# Nanobody mutations at a polar, partly acidic site on Mini-ribonuclease 3

The site on Mini-ribonuclease 3, from the Terrabacteria group, mixes glutamates and an asparagine-rich loop with tyrosines and aliphatic side chains. A binder must cover the nonpolar surfaces while replacing the hydrogen bonds that the polar groups would otherwise make with water. No experimental measurements are involved: all structures and binding effects are computational predictions.

Target sequence: MNTKLINIQVLALLGDAIYSLYIREKLIEVGYNDIEKIQKKQVEYVSAKGEVKALNYLIDNNLLTNDELDIVKRGRNYKNNSHPKNTDIITYKLSTGFESLLGDLYLNNNERLYEILNLIEVK

Starting nanobody: QVQLVESGGGLVQAGGTLKLSCAASGSILSINEMAWYRQAPGKQRELVASINHLNFTNYADSVKGRFTISKDNAENTLYLRMNSLKPEDTAVYYCKAFRAVGTSYYIYWGQGTQVTVSS

A model of the two together, with the target as the first chain:
């Protein structure tokens, strides 16, 4: 199946789950073993702000291809009249773009997904 | 360790058909994605087709409509059916497997099988 035929919001939904799982696994790998600490620490990464920091890092360091940037733009530019009330609209749209990329790569190119995920530092 | 062994290559006339197989052996706990790559003399190795654990497939534009990737999970075997072969399809064809374990990932390559398409 071609991921270009999949609703970009569905890709973002998938990407959100993938990133949350990856961050939790990474925290466990680096030594976190306390549920309260993991819950608190993961917010630095999986919140809209945390995702935008990761996205900006990738863009600023020229780590994304033009095709990948196009996927981010599709997710960012999707028309939506609402956003979470504790997140500004610009940050929310950018985080949706990031999640759309991860969801697309999960279905389209798993190797590249993990290459990108491994570029994001988790402490 | 995962080991990959390709077979089914050979010499075929233009317009012909070949079916490549890639048998996976060893410790196959979870393979997320498998693919066929090819490399013609003097060129970089390029993706031909891929299939993931959800059966999503991708094809290079040059092979769309002519090649079909498939897998048999019970036999741990990846296939590439190549129809309407052209001299431009001449290359060594490699099987590739991608496996993720937690946040780590592993890549395995086969040794390749030669496909030669004569005019």

Numbering is sequential along each chain, and mutations are always in the binder. Initially, binder CDR1 and CDR2 meet the target's N-terminus and its Tyr106 to Asn110 stretch, while CDR3 lies against helices bearing target Glu25, Glu29, Glu111 and Tyr114. Each step modifies the current lead, beginning with the starting nanobody.

## Step 1: glutamine in place of Glu33, isoleucine in place of Leu54

In comparison to the current lead, the binder carrying these mutations shows a predicted gain in affinity. In CDR1, Glu33 rests against target Asn109 and Asn110 and hydrogen-bonds to the latter's backbone. Gln33 extends the bonding to the backbone of target Leu107 and Asn108, displacing bonds from binder Asn52 and Asn58. Position 54, in CDR2, only grazes the target either way.

An amide can donate to backbone carbonyls where a carboxylate cannot, which may explain the gain, although neither mutation is tested alone. Both carry forward.

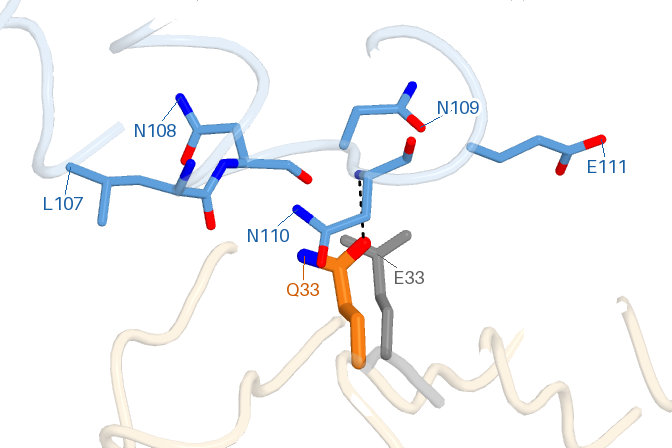
Glutamine in place of Glu33 beside target Leu107 to Glu111, with the old side chain gray, the new one orange and target residues blue. In every panel, a dashed line is a polar contact in that particular model; the text follows the consensus of the predictions, so the two can differ.

## Step 2: aspartate in place of Asn32 and Gln33, arginine in place of Phe56, glutamate in place of Val101

On this prediction, these mutations would make binding weaker. Asp33 loses the glutamine's backbone bonds. Arg56 hydrogen-bonds to target Met1, Leu107 and Asn108 but gives up the phenylalanine's packing on target Thr3 and Ile6. Positions 32 and 101 remain peripheral. Either loss could be responsible, as could added negative charge near an acidic surface.

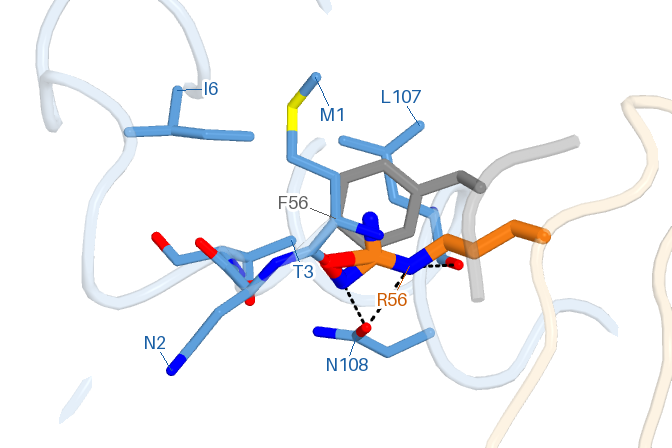
Arginine in place of Phe56, with target Met1, Thr3, Ile6, Leu107 and Asn108.

## Step 3: isoleucine in place of Ala100 and Gly102

This CDR3 pair, compared with the current lead, is predicted to reduce affinity greatly. Ile100 sits on target Tyr114 as alanine does, and Ile102 presses against target Glu25, which glycine only brushes. Binder Gln33 loses its bond to target Asn108. Branched side chains may crowd the loop or restrict its backbone.

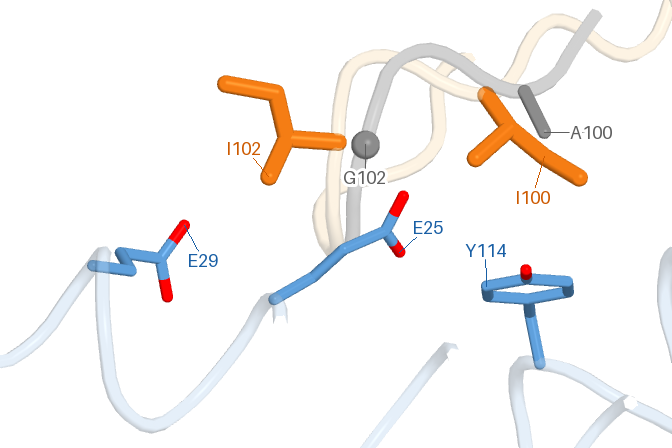
Isoleucine in place of Gly102 and Ala100, with target Glu25, Glu29 and Tyr114.

## Step 4: arginine in place of Ser104

The binder carrying arginine here shows essentially no change in predicted affinity. Ser104, in CDR3, skims target Tyr114, and arginine finds no stable partner despite the site's glutamates. The lead keeps serine.

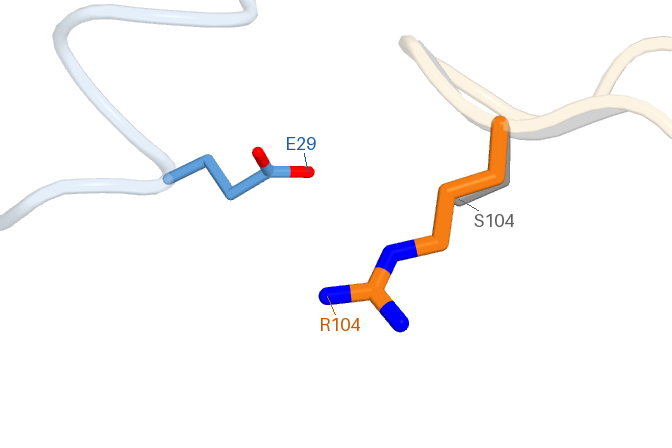
Arginine in place of Ser104, with target Glu29.

## Step 5: aspartate in place of Gly102

On this prediction, aspartate would make binding much weaker. Where glycine has no side chain, Asp102 brings a carboxylate close to target Glu25. Repulsion is a likely contributor, though the earlier isoleucine variant suggests that any added bulk may also be costly.

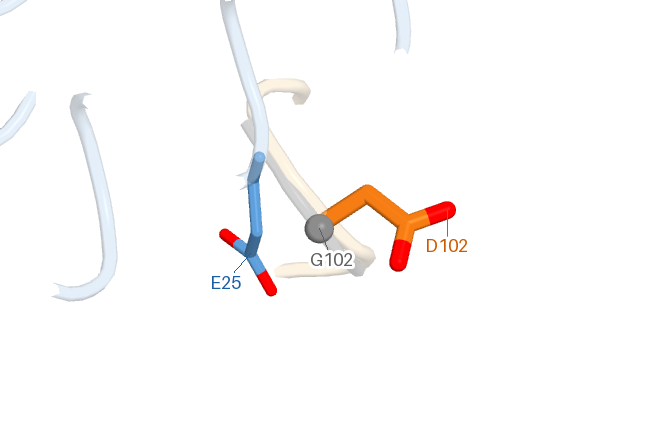
Aspartate in place of Gly102, with target Glu25.

## Step 6: leucine in place of Tyr105

Leucine, compared with the current lead's tyrosine, is predicted to reduce affinity sharply. Tyr105, in CDR3, lies against target Tyr114, whereas the variant has no reliably modelled binding arrangement. Hydrophobicity alone apparently cannot replace the broad aromatic ring.

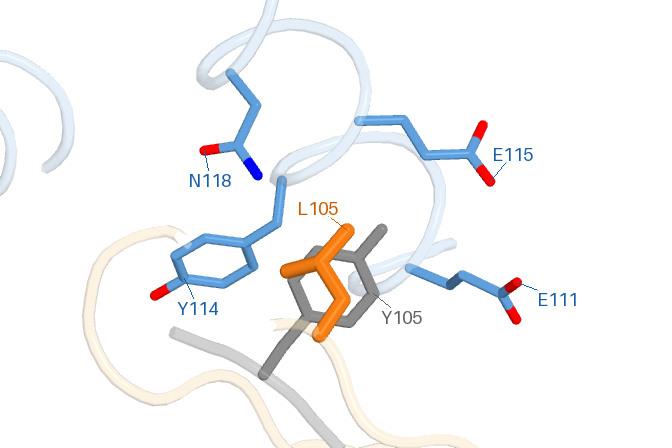
Leucine in place of Tyr105, with target Glu111, Tyr114, Glu115 and Asn118.

## Step 7: serine in place of Thr57, leucine in place of Ala100

The binder carrying this pair shows a predicted loss of affinity. Position 57, in CDR2, gains a backbone-to-backbone hydrogen bond with target Met1, and Leu100 retains alanine's contact with target Tyr114. These contacts do not explain the loss, but a larger residue at 100 again finds no new partner.

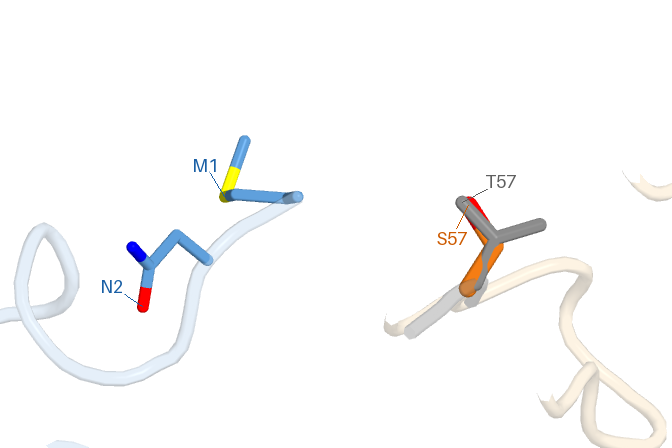
Serine in place of Thr57, with target Met1 and Asn2.

## Step 8: alanine in place of Ser104

On this prediction, alanine would leave binding about the same. It makes no steady target contact, so the serine hydroxyl appears dispensable. The lead is unchanged.

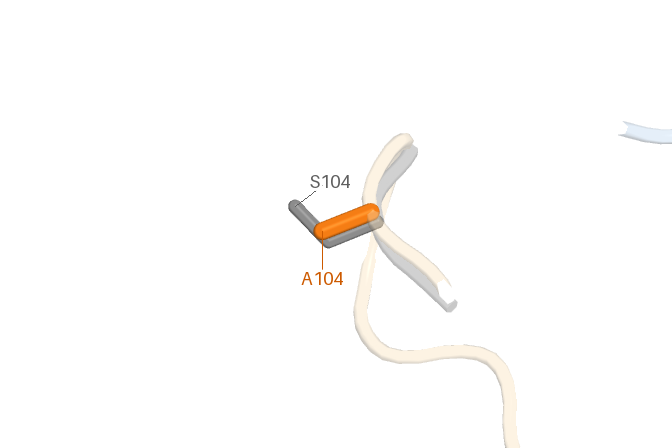
Alanine in place of Ser104, with no target residue near enough to draw.

## Step 9: histidine in place of Lys96, isoleucine in place of Phe98, glutamine in place of Gly102, proline in place of Ile107

These CDR3 mutations, compared with the current lead, are predicted to reduce affinity greatly. In the lead, binder Lys96 forms a salt bridge with target Glu111, binder Ile107 rests on that glutamate, and binder Phe98 covers target Asn110, Glu111 and Tyr114. The variant cannot be placed confidently. Disturbing so much around one glutamate is a plausible cause, but no single mutation can be blamed.

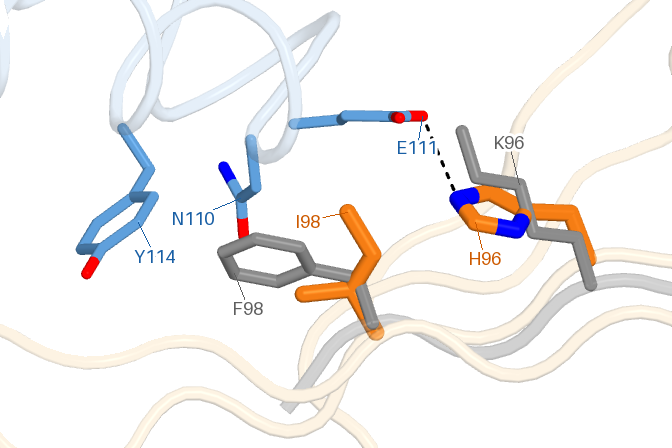
Isoleucine in place of Phe98 and histidine in place of Lys96, with target Asn110, Glu111 and Tyr114.

## Step 10: serine in place of Asn58, arginine in place of Phe98

The binder carrying these mutations shows a large predicted loss of affinity. Asn58, in CDR2, only brushes target Asn108, so position 98 is the likelier cause. Arginine might be expected to pair with target Glu111, but no dependable complex emerges.

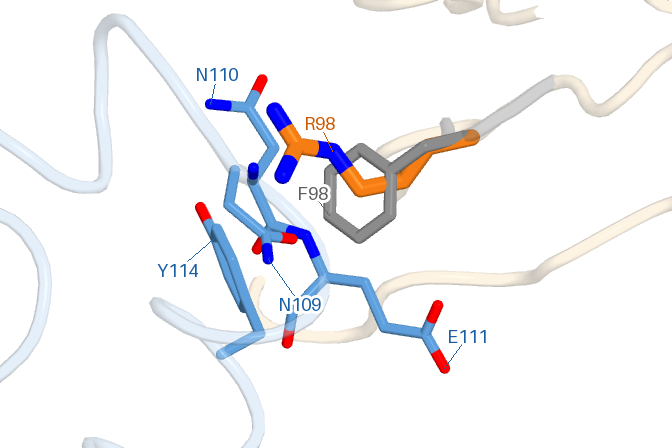
Arginine in place of Phe98, overlaid on the earlier design's pose, with target Asn109, Asn110, Glu111 and Tyr114.

## Step 11: methionine in place of Thr103

On this prediction, methionine would make binding much weaker. Both side chains at this CDR3 position fit against target Tyr22, Glu25 and Lys26, but only threonine hydrogen-bonds to target Glu29. Its hydroxyl probably anchors the loop.

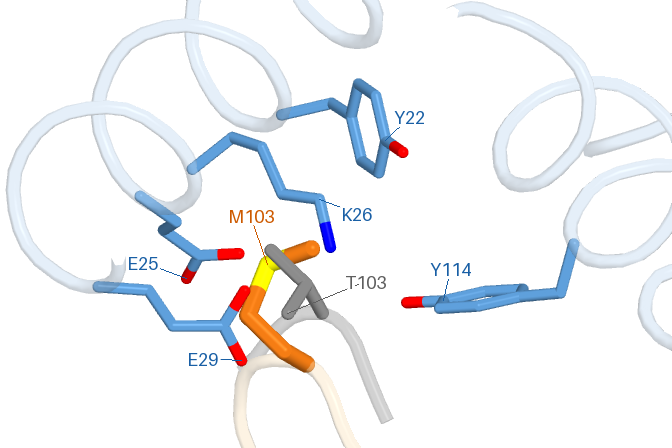
Methionine in place of Thr103, with target Tyr22, Glu25, Lys26 and Glu29.

## Step 12: lysine in place of Phe98

Lysine, compared with the current lead's phenylalanine, is predicted to reduce affinity sharply. The ring's packing is removed, and the binding arrangement becomes uncertain. Together with the arginine variant, this suggests that a long cation fits poorly here, perhaps because binder Lys96 already engages target Glu111.

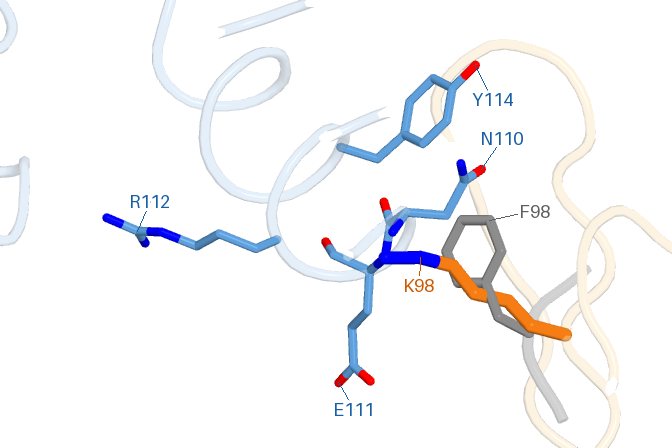
Lysine in place of Phe98, with target Asn110, Glu111, Arg112 and Tyr114.

## Step 13: glycine in place of Phe98

The binder carrying glycine here shows a predicted gain in affinity. Gly98 makes no steady target contact, and binder Gln33 loses its packing on target Asn110. However, binder Tyr105 now covers target Asn110 and Glu111 as well as Tyr114. Removing the side chain seems to free room for the tyrosine, which isoleucine, arginine and lysine would not do. Gly98 carries forward.

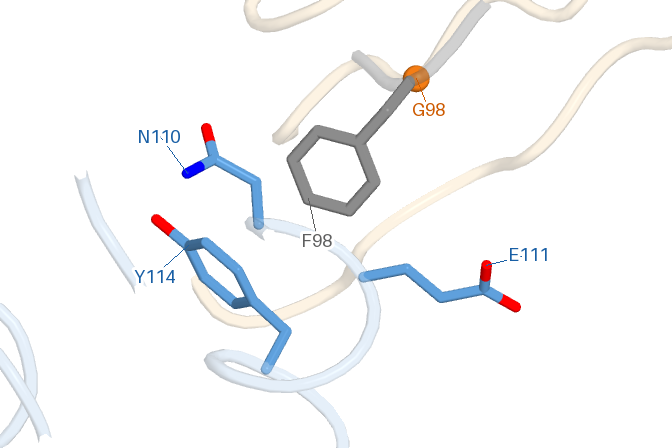
Glycine in place of Phe98, with target Asn110, Glu111 and Tyr114.

## Step 14: asparagine in place of Tyr105

On this prediction, asparagine would make binding much weaker. No credible complex is modelled. A short amide presumably cannot span the surface from target Asn110 to Tyr114 that the tyrosine now covers.

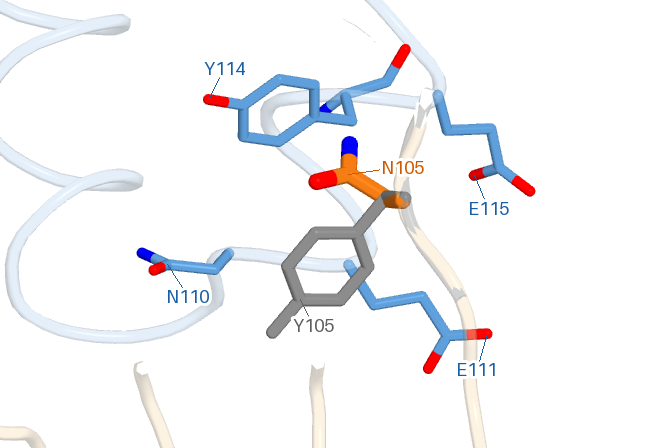
Asparagine in place of Tyr105, overlaid on the earlier design's pose, with target Asn110, Glu111, Tyr114 and Glu115.

## Step 15: threonine in place of Lys96, isoleucine in place of Gly102

This pair, compared with the current lead, is predicted to reduce affinity greatly, and the binder's placement is uncertain. Threonine cannot form the salt bridge to target Glu111, and isoleucine adds bulk where glycine skirts target Glu25, Glu29 and Tyr114. Either could account for the loss.

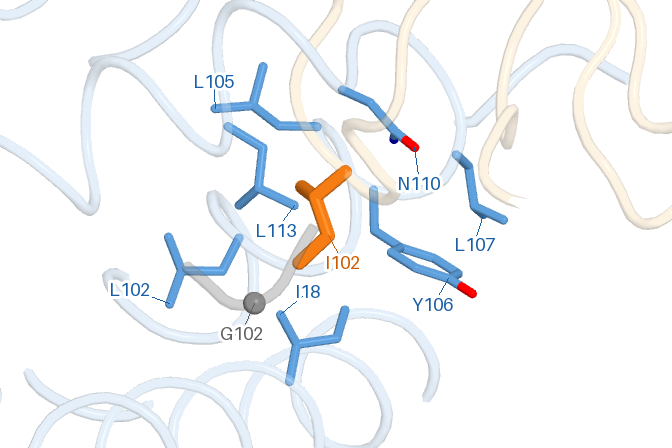
Isoleucine in place of Gly102, overlaid on the earlier design's pose, with target residues including Leu105, Tyr106, Leu107 and Asn110.

## Step 16: tyrosine in place of Ile54, phenylalanine in place of Ser104

The binder carrying these mutations shows a predicted loss of affinity. Ile54 grazes target Leu107, whereas Tyr54 packs against and hydrogen-bonds to target Tyr106, at the expense of binder His53's packing there. Phe104 newly meets target Glu29. The rings may merely trade one contact for another and shield a carboxylate from water.

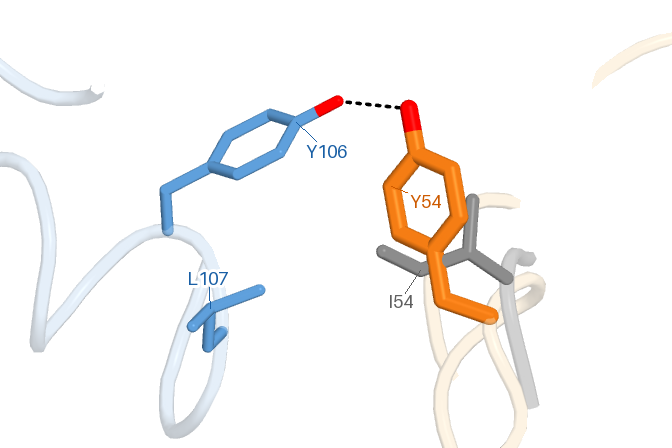
Tyrosine in place of Ile54, with target Tyr106 and Leu107.

## Step 17: histidine in place of Tyr105

On this prediction, histidine would make binding much weaker. It touches the same target residues as tyrosine, and binder Asn32 gains a bond to target Asn110. However, backbone hydrogen bonds from binder Thr103 to target Asn118 and binder Thr57 to target Met1 disappear. Like leucine and asparagine, histidine may be too small to seat the binder equally well.

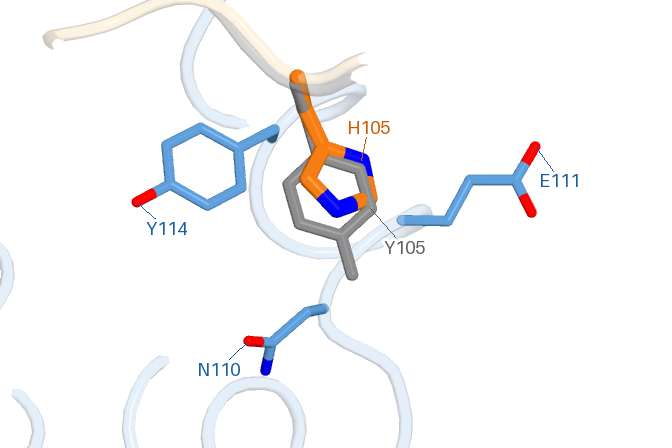
Histidine in place of Tyr105, with target Asn110, Glu111 and Tyr114.

## Step 18: serine in place of Leu29, leucine in place of Ile31, threonine in place of Asn52, arginine in place of Ser104

These mutations, compared with the current lead, are predicted to enhance affinity. In CDR2, Asn52 makes only glancing contact, whereas Thr52 hydrogen-bonds to the backbone of target Leu107 and packs against target Leu107 and Asn108. Binder Asn32 and Gln33 gain bonds to target Asn110 and Asn109, respectively, while those from binder Gln33 to target Asn108 and binder Thr57 to target Met1 lapse.

Positions 29, 31 and 104 stay clear of the target. Threonine is therefore a plausible contributor, but it is not isolated, and the CDR1 mutations could act through loop shape. All four carry forward.

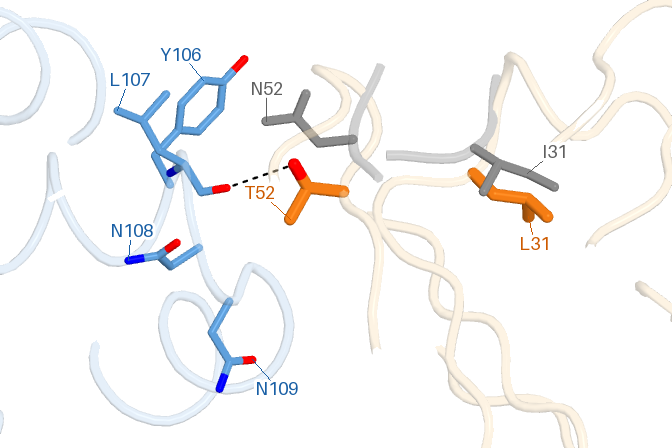
Threonine in place of Asn52 and leucine in place of Ile31, with target Tyr106, Leu107, Asn108 and Asn109.

## The final design

The best design combines the mutations from steps 1, 13 and 18. Its interface is modelled with confidence, and it is predicted to bind much more strongly than the starting nanobody.

Final sequence: QVQLVESGGGLVQAGGTLKLSCAASGSISSLNQMAWYRQAPGKQRELVASITHINFTNYADSVKGRFTISKDNAENTLYLRMNSLKPEDTAVYYCKAGRAVGTRYYIYWGQGTQVTVSS

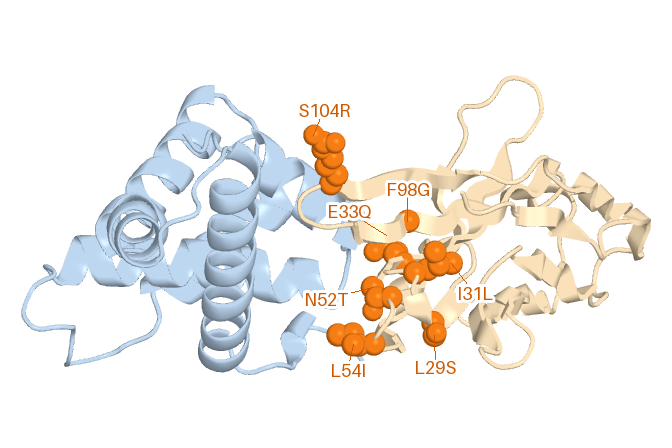
The final complex, with the target pale blue, the binder pale orange and side chains that differ from the start as orange spheres.

## What this target wants from a binder

Around the target's asparagine-rich loop, the predictions favor neutral hydrogen-bonding side chains, represented by binder Asn32, Gln33, Thr52 and Asn58. Beside them, binder His53 engages target Tyr106, and binder Phe56 covers the largely nonpolar patch of target Met1, Thr3, Ile6 and Leu107.

In CDR3, the clearest predicted preferences are a full-sized tyrosine ring at binder position 105, glycine at 98 to leave it room, and threonine's hydroxyl at 103 for target Glu29. The binder's Lys96 salt bridge to target Glu111 and its small residues at 100 and 102 also appear worth keeping, though that evidence comes mostly from combined mutations. Binder position 104 tolerates serine, alanine or arginine.

The predictions disfavor an acid facing target Glu25, a long cation at binder position 98, a smaller residue at 105, and extra bulk in the CDR3 turn.